Mutating an antibody Fv against an ANTAR domain-containing protein

The target was an ANTAR domain-containing protein from Micromonosporaceae: MQTALRSRVLIEQAKGVLAERLKLDMAEAFTLLRGDARNHNRRLSDLAQAIVDGTEQIPPATVANPPR

The starting Fv, numbered sequentially along each chain: VH: QVQLPESGPRLVKPSETLSLTCSVSGESISTSGTFWTWIRQHPGKGLEWIGNINYLGNTQYSPSLKTRLTISIDTSKNQFYLRLNSATAADTAVYYCARDTIANPRIPGSVDGLDVWGQGTTVTVSS VL: DIVMTQSPLSLPVTPGEPASISCRSSQSLVLSPGINFLDWYLQKPGQSPQLLIYLASNRASGVPDRFSGSGSGTYFTLKISRVEAEDVGVYYCMQGAEYPFTFGQGTKVEIK

Predicted complex (target, then binder):
């Protein structure tokens, strides 16, 4: 069984990817990550893994505004 | 202004199906980051979350009701629905529909939570 | 299921005085550092519930600044700095951290 620590590490890594790519702070990045996971009925850690692996991304037009 | 009127029969016989409609006005039901939600309140009691659905058809159900519960959505009519099979007197309650909004920090005035509620409709399950 | 426990269940108040309602959860409502998925709702007599506070401490649109929320983890407080007659009703906390979402039992605030 995967530990809660492993899932937390993935979530923190995905937040960092989103924060860098979309110019968000970490709280904003988490809000978008959780929102997308809920919107698509996904486990948060599964989405986080996919973002870290580069196999998925959160669409910028429907979830987040570009930085000004 | 977003409004969520509930409608449906006010009296349901035991063993029959309780069916309600929530009509969404002032906003498209096909809004990302929103979960269309059913909540009920038994006479003289507190609030009970029943379940929700989003525009993609993804649902979540309260485990206590899951075996009897269906929530569905019709985006062309801007409506979502509650269907509770095998009704009993324990299902007598005021039923609310509500909009559950996921905060988006990039949208000014964005809130998180059940930010719009219908007026509620009383359903009685009785012979 | 996360159990939400409110205290007190009945709160008679005098207008102009402060009021405080607590809410405890059976497990942490923190999903990310600094983010607590705890809401407060008010149901005035004969009305539908209305959102007061979201994410533990943010006032919803149109909610007076006499209402404030605080707390983290498993213990949360709603405060009314100076109660007004229009503040009567039943206050509910709700967790939105994990399904099924769950409400506290409610706190009935009424004028003494």
């Amino acid at each position: 069984m995967q530990t809660a620590l492993r899932s937390r590490v993935l979530i923190e890594q995905a937040k960092g990817v989103l924060a860098e790519r979309l110019k968000l702070d970490m709280a904003e990045a988490f809000t978008l990550l959780r929102g997308d996971a809920r919107n698509h009925n996904r486990r948060l850690s599964d989405l986080a893994q996919a973002i870290v692996d580069g196999t998925e991304q959160i669409p910028p037009a429907t979830v987040a505004n570009p930085p000004r | 202004q977003v409004q969520l009127p509930e409608s449906g029969p006010r009296l349901v016989k035991p063993s029959e199906t309780l069916s309600l409609t929530c009509s969404v006005s002032g906003e498209s039901i096909s809004t990302s980051g929103t979960f269309w939600t059913w909540i009920r309140q038994h006479p003289g009691k507190g609030l009970e979350w029943i379940g929700n659905i989003n525009y993609l058809g993804n649902t979540q159900y309260s485990p206590s009701l899951k075996t009897r519960l269906t929530i569905s959505i019709d985006t062309s009519k801007n409506q979502f629905y509650l269907r509770l099979n095998s009704a009993t007197a324990a299902d007598t309650a005021v039923y609310y529909c509500a909009r559950d909004t996921i905060a988006n920090p990039r949208i000014p005035g964005s809130v998180d939570g059940l930010d719009v509620w219908g007026q509620g409709t009383t359903v009685t399950v009785s012979s | 299921d996360i159990v939400m426990t409110q205290s007190p269940l009945s709160l008679p108040v005098t207008p102009g005085e402060p009021a405080s309602i607590s809410c405890r959860s059976s497990q942490s409502l923190v999903l990310s550092p600094g983010i607590n998925f705890l809401d407060w709702y008010l149901q005035k007599p004969g009305q539908s519930p209305q959102l007061l506070i979201y994410l533990a401490s943010n006032r919803a649109s149109g909610v007076p600044d006499r209402f404030s929320g605080s707390g983290s983890g498993t213990y949360f407080t709603l405060k009314i700095s100076r109660v007004e007659a229009e503040d009567v009703g039943v206050y509910y906390c709700m967790q939105g951290a994990e399904y099924p979402f769950t409400f506290g039992q409610g706190t009935k605030v009424e004028i003494k």

All structures and effects on binding described here came from computation, not experiment.

1. The starting Fv served as the baseline for heavy L56->F/heavy N58->S/light F37->Y. Heavy L56 grazed target N39 and H40, heavy N58 hydrogen-bonded to the target N39 backbone and touched N41, and light F37 lay against target F30 and R34. With these mutations, the complex was predicted to form about as readily, so the baseline stayed. Heavy F56 met target H40, and light Y37 kept the ring contacts. Hydrogen bonds from heavy N58 and Q60 disappeared, perhaps offset by a new one from the light A97 backbone to target R34.

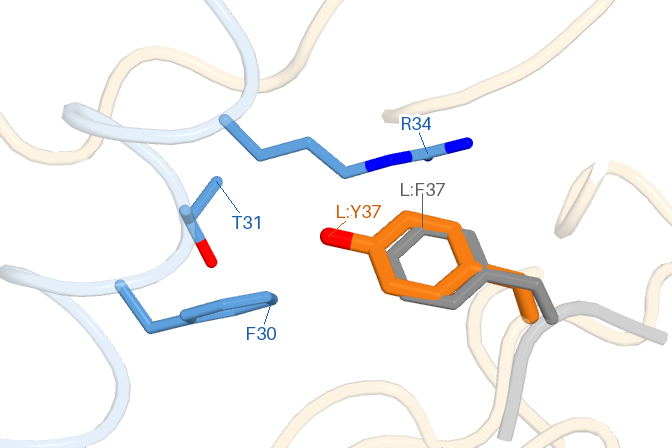
Light F37->Y near target F30, T31 and R34, with the old side chain gray, the new one orange and the target residues blue. Each close-up shows one of several predicted models, with close polar atoms joined by dashes; the discussion ignores those that don't recur across predictions.

2. Heavy T59->W/light F37->R changed a residue that skimmed target N41 and the ring beside target F30 and R34. The predicted hold on the target was looser. No reliable pose emerged, but an arginine beside target R34 would plausibly be repelled.

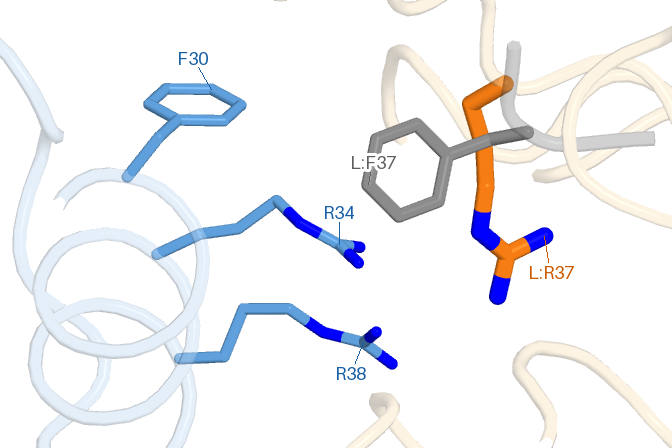
Light F37->R beside target F30, R34 and R38.

3. In heavy N104->M/light G96->W, the asparagine had brushed target V63 and A64, and the glycine backbone had hydrogen-bonded to target R34. Against the baseline, modelled binding was weaker. The candidate's placement was uncertain, though tryptophan may not have fitted a site that previously held no side chain.

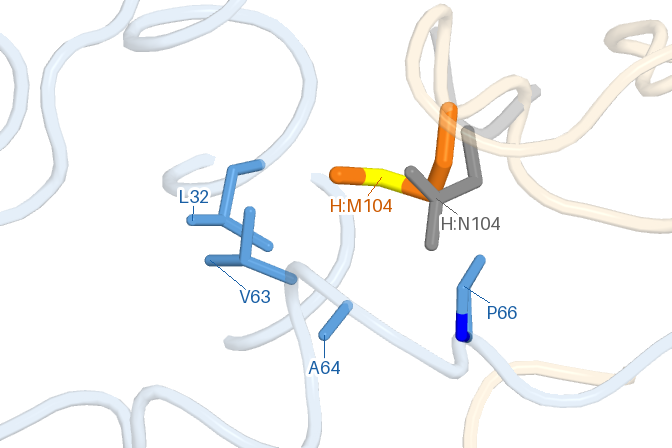
Heavy N104->M near target L32, V63, A64 and P66.

4. Heavy Q60->T/heavy N104->W/light F37->Q altered, respectively, a hydrogen-bond partner of target N41, a marginal neighbor of target V63 and A64, and the ring against target F30 and R34. The complex was expected to form less readily, and its geometry was unresolved. Losing the ring seemed a likelier cause than losing the hydrogen bond, which candidate 1 had shed without net cost.

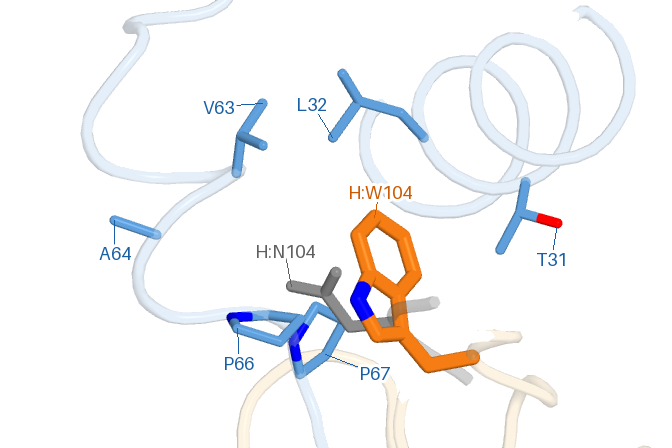
Heavy N104->W near target T31, L32, V63, A64, P66 and P67.

5. Next came heavy F35->W/light I35->V/light F101->R. Both phenylalanines rested on target R38, the heavy one also on N39, while light I35 met target A27 and F30. The computed grip loosened. No dependable structure showed why, but added bulk and positive charge around target R38 were reasonable suspects.

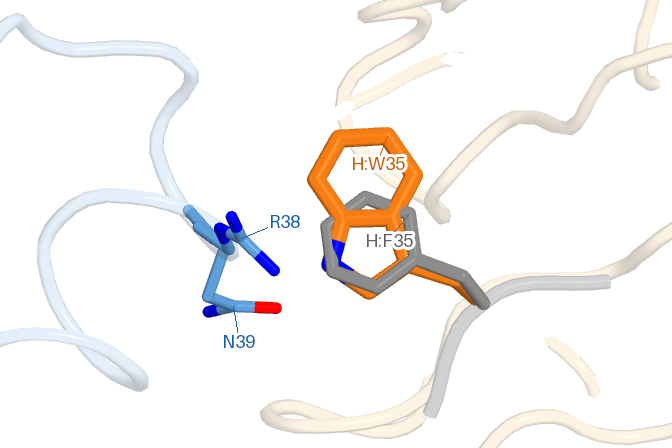
Heavy F35->W beside target R38 and N39.

6. In heavy Y55->H/heavy T59->Q/heavy Q60->T, the tyrosine had lacked a steady contact, the threonine had grazed target N41, and the glutamine had hydrogen-bonded to it. Predicted binding was weaker than the baseline's, with no trustworthy pose. These sparse contacts did not readily explain the loss.

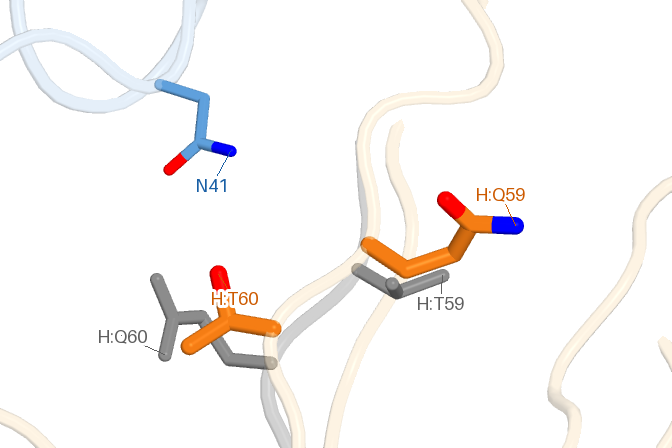
Heavy Q60->T/heavy T59->Q beside target N41.

7. Heavy N54->T/light F37->R/light F101->L replaced a hydrogen-bond partner of the target N39 backbone and two rings that between them covered target F30, R34 and R38. So mutated, the Fv was predicted to form its complex less readily. It could not be placed with confidence. Flat aromatic faces suit arginine's planar end, so removing both may have cost useful packing.

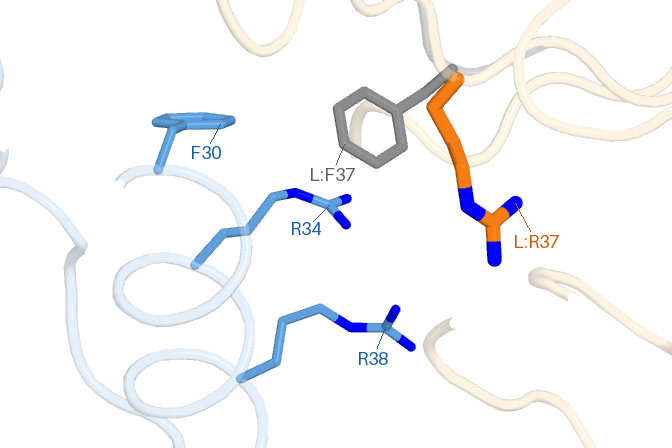
Light F37->R laid onto the baseline pose, near target F30, R34 and R38.

8. In heavy N54->D/heavy P105->N/heavy R106->G, the asparagine and arginine had bonded to the target backbone at N39 and L22, respectively, and the proline had leaned on target E28 and T31. The modelled hold was looser and the pose unclear. Aspartate and glycine lack side-chain hydrogen-bond donors, and replacing proline may also have slackened CDR-H3.

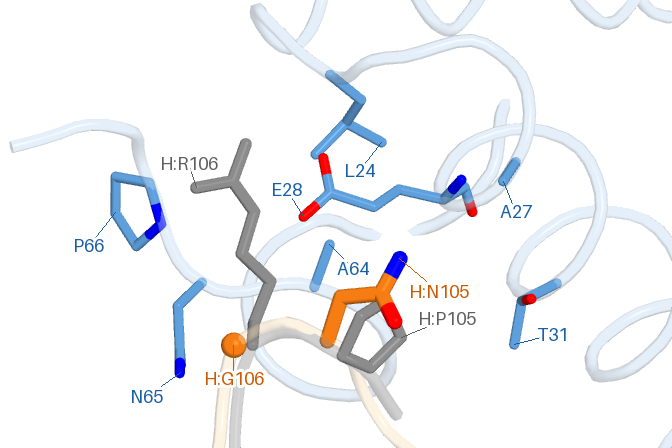
Heavy R106->G/heavy P105->N laid onto the baseline pose, near target residues including L24, E28 and T31.

9. Heavy N54->K/heavy A103->S changed the same partner of target N39 and an alanine just within reach of target T31. Compared with the baseline, computed binding was weaker, and no firm arrangement was found. Lysine may have been too long to reproduce the asparagine's bond, although that mutation was not tested alone.

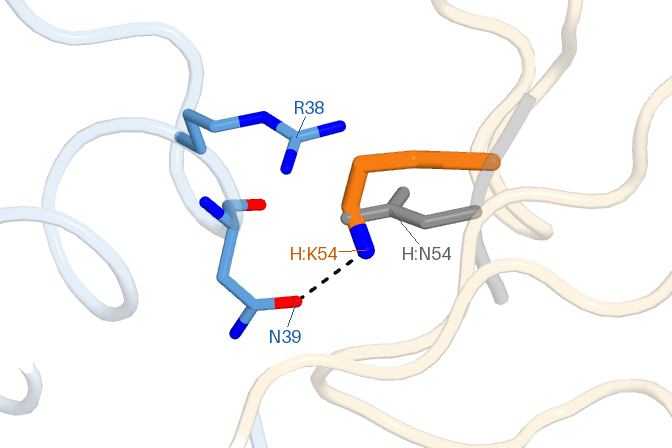
Heavy N54->K beside target R38 and N39.

10. In heavy G33->Y/light P33->E, the glycine had only skimmed target N39, and the proline target E12 and K15. The complex was predicted to form far more readily, and this candidate became the baseline. Heavy Y33 settled against target G35 and N39, while the light E33 backbone hydrogen-bonded to target E12. Heavy I107 reached target R68, and light L31 traded target R34 for L44. A helix glycine leaves room for a ring, which probably favored the tyrosine, but either mutation could have driven the gain.

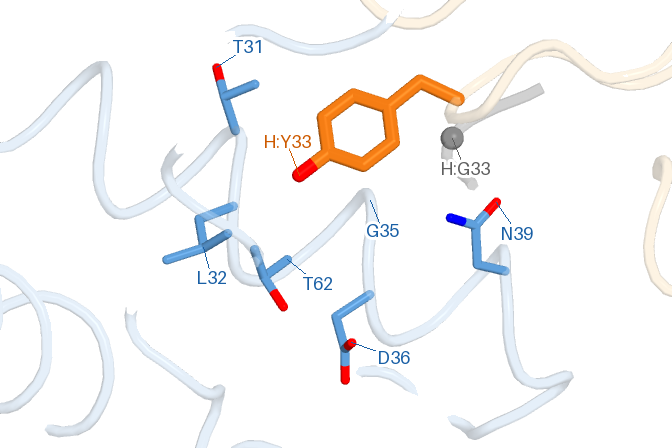
Heavy G33->Y near target residues including G35, D36 and N39.

11. Heavy F35->Y/heavy N104->D changed the ring on target R38 and N39 and an asparagine that now lay against target T31 and P66. The expected hold was looser. Heavy Y35 bonded to the target R38 backbone, and heavy D104 kept only the target T31 contact. Backbone hydrogen bonds from heavy T59 to target N41 and from light G96 to target R34 vanished, possibly outweighing the gains.

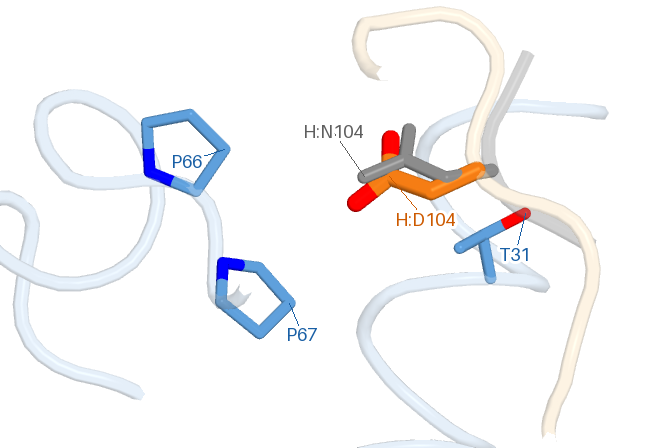
Heavy N104->D near target T31, P66 and P67.

12. Heavy F35->Y/heavy A103->I/heavy N104->D repeated that pair and also replaced an alanine whose backbone now bonded to target T31. Against the baseline, predicted binding was stronger, and all three mutations were carried forward. The pose shifted: heavy Y33 gained a hydrogen bond to target D36, and heavy P105 and R106 met target L32, while heavy N58 and T59 lost hydrogen bonds. Heavy Y35 again bonded to the target R38 backbone. Only heavy I103 separated this candidate from the previous one, so it made the difference in this background. Because it hardly touched the target, it probably acted by reshaping CDR-H3.

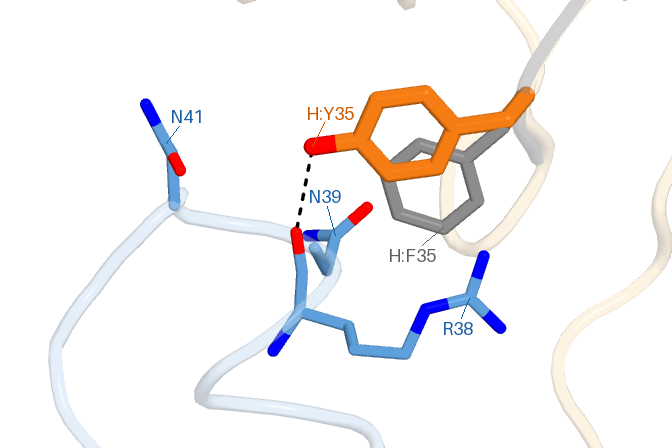
Heavy F35->Y near target R38, N39 and N41, with the old binder laid onto the new pose.

13. In heavy Y33->N/heavy I102->L/light F37->Y, the tyrosine had covered target G35, D36 and N39, the isoleucine target G35, R38 and N39, and the phenylalanine target F30 and R34. The complex was expected to form far less readily. Heavy N33 bonded only to target N39, heavy L102 touched only target R38, and light Y37 preserved its contacts. Uncovering target G35 and losing the bond to D36 seemed the likely causes.

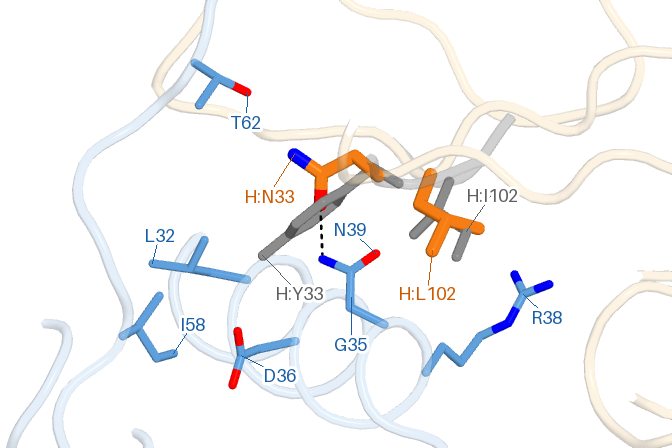
Heavy Y33->N/heavy I102->L near target residues including G35, D36, R38 and N39.

14. Heavy R106->F/heavy G109->Y/light F101->Y followed. The arginine lay along target L32 and A61 and bonded to the P59 backbone, the glycine grazed target P67, and the phenylalanine met target R38. The predicted grip was far looser, with no credible pose. Phenylalanine could not supply the arginine's hydrogen bond, and the tyrosines may have crowded their neighbors.

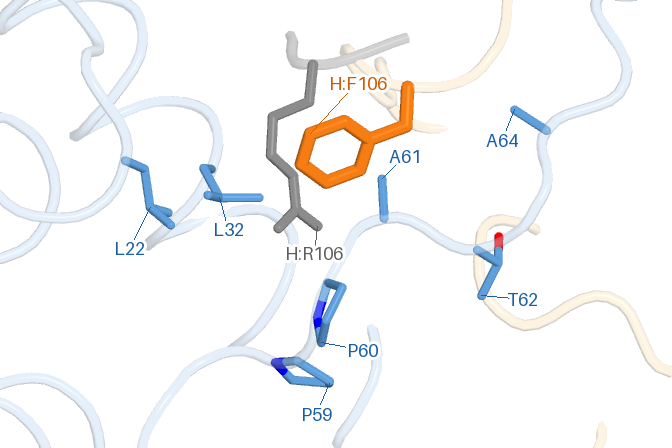
Heavy R106->F laid onto the baseline pose, near target residues including L32, P59 and A61.

15. Heavy L56->N/light A97->V changed a faint contact with target N39 and H40 and a residue bonded through its backbone to target R34. Modelled binding was roughly equivalent to that of the baseline, which was retained. Heavy N56 made no steady contact. Light V97 kept the bond, presumably because it did not involve the side chain.

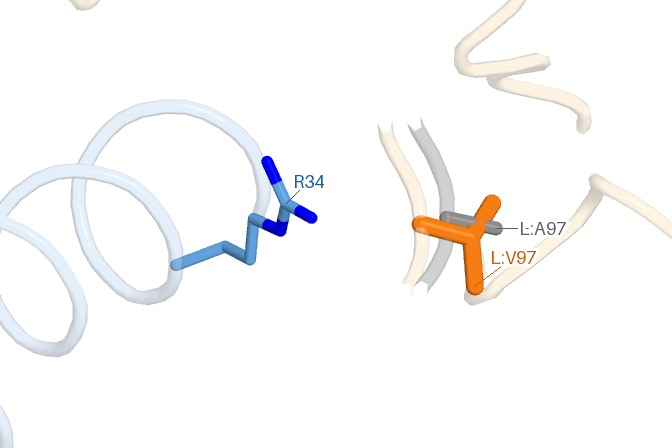
Light A97->V beside target R34.

16. In heavy Y33->F/heavy R106->S, both old residues had combined packing with hydrogen bonds, the tyrosine to target D36 and N39 and the arginine to target P59. The complex was computed to form far less readily, and its structure was uncertain. Loss of the tyrosine hydroxyl, the arginine's reach, or both could have been responsible.

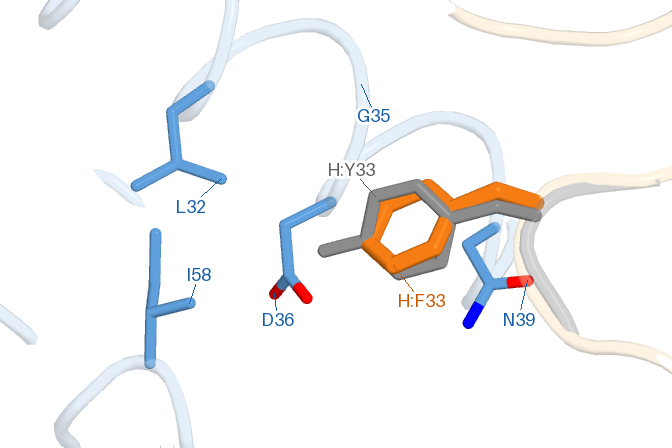
Heavy Y33->F laid onto the baseline pose, near target residues including G35, D36 and N39.

17. In heavy Y55->F/heavy L56->Q/heavy D115->P, the first two residues had brushed target N39, the leucine also H40, and the third had no lasting contact. The predicted hold was neither appreciably tighter nor looser, and the baseline stood. Only heavy Q56 still grazed target N39, suggesting that these positions contributed little.

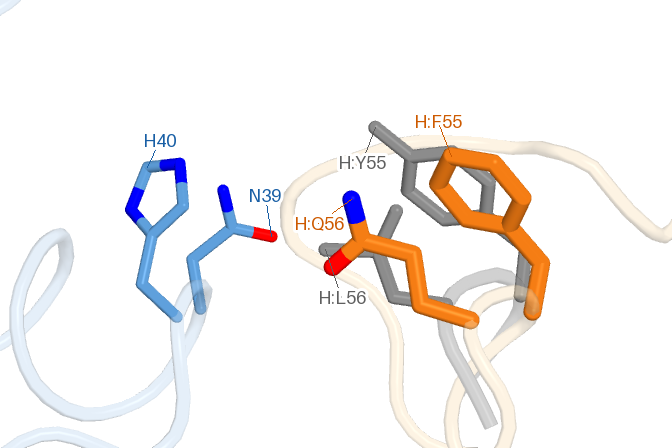
Heavy L56->Q/heavy Y55->F beside target N39 and H40.

18. Heavy Y33->E/light S32->G/light G96->K replaced the ring over target G35, D36 and N39, a serine that bonded to target K15 and touched F30, and the glycine bonded to target R34. Relative to the baseline, expected binding was far weaker. Without a reliable pose, repulsion could only be inferred: glutamate would have faced target D36, and lysine target R34.

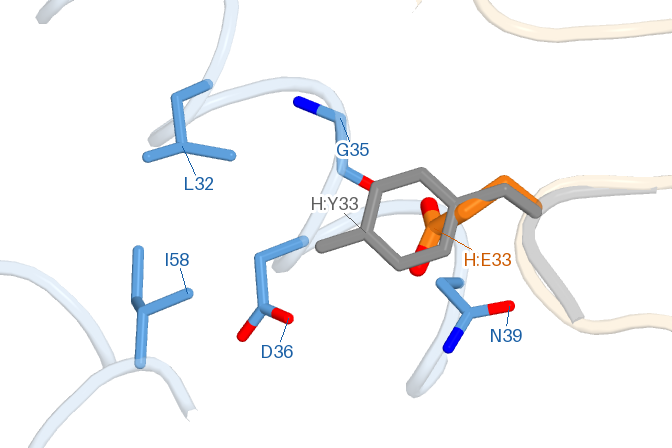
Heavy Y33->E laid onto the baseline pose, near target residues including G35, D36 and N39.

The best design was candidate 12, carrying heavy G33->Y/heavy F35->Y/heavy A103->I/heavy N104->D/light P33->E. It was predicted to bind far better than the starting Fv, with moderate confidence in its modelled interface.

Its sequence was: VH: QVQLPESGPRLVKPSETLSLTCSVSGESISTSYTYWTWIRQHPGKGLEWIGNINYLGNTQYSPSLKTRLTISIDTSKNQFYLRLNSATAADTAVYYCARDTIIDPRIPGSVDGLDVWGQGTTVTVSS VL: DIVMTQSPLSLPVTPGEPASISCRSSQSLVLSEGINFLDWYLQKPGQSPQLLIYLASNRASGVPDRFSGSGSGTYFTLKISRVEAEDVGVYYCMQGAEYPFTFGQGTKVEIK

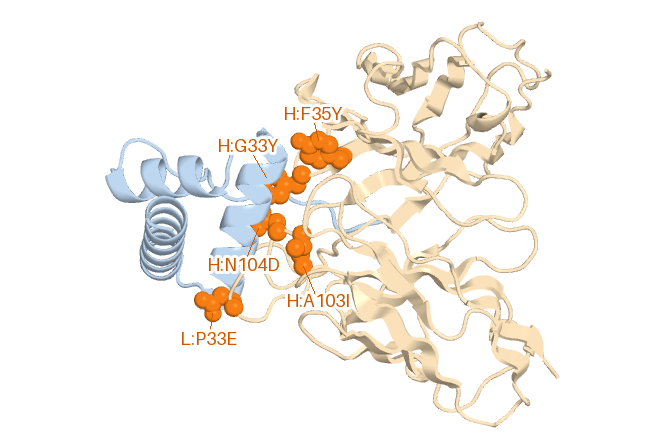
The final complex, with the target pale blue, the binder pale orange and the side chains that differ from the start as orange spheres.

The predictions favored a binder that covered the target's helical surface from F30 to N39. Heavy Y33 and I102 lay over target G35, with the tyrosine also bonding to D36. Target R38 received a salt bridge from heavy D100 and aromatic partners in heavy Y35, light Y99 and light F101. Target F30 and R34 suited hydrophobic light L31 and a ring at light 37, with the light 96 and 97 backbones bonding to R34. Heavy N54 and R106 supplied donors to the target backbone, while heavy I103 apparently helped indirectly. Light S32 hydrogen-bonded to target K15, and light E33 formed a salt bridge with it despite lying near target E12.

Candidates fared worse when they stripped these rings or donors, put bulk at light 96, or brought like charges toward target R34, D36 or R38, although such mutations always came in combinations. Heavy 56 and the side chain at light 97 appeared more forgiving.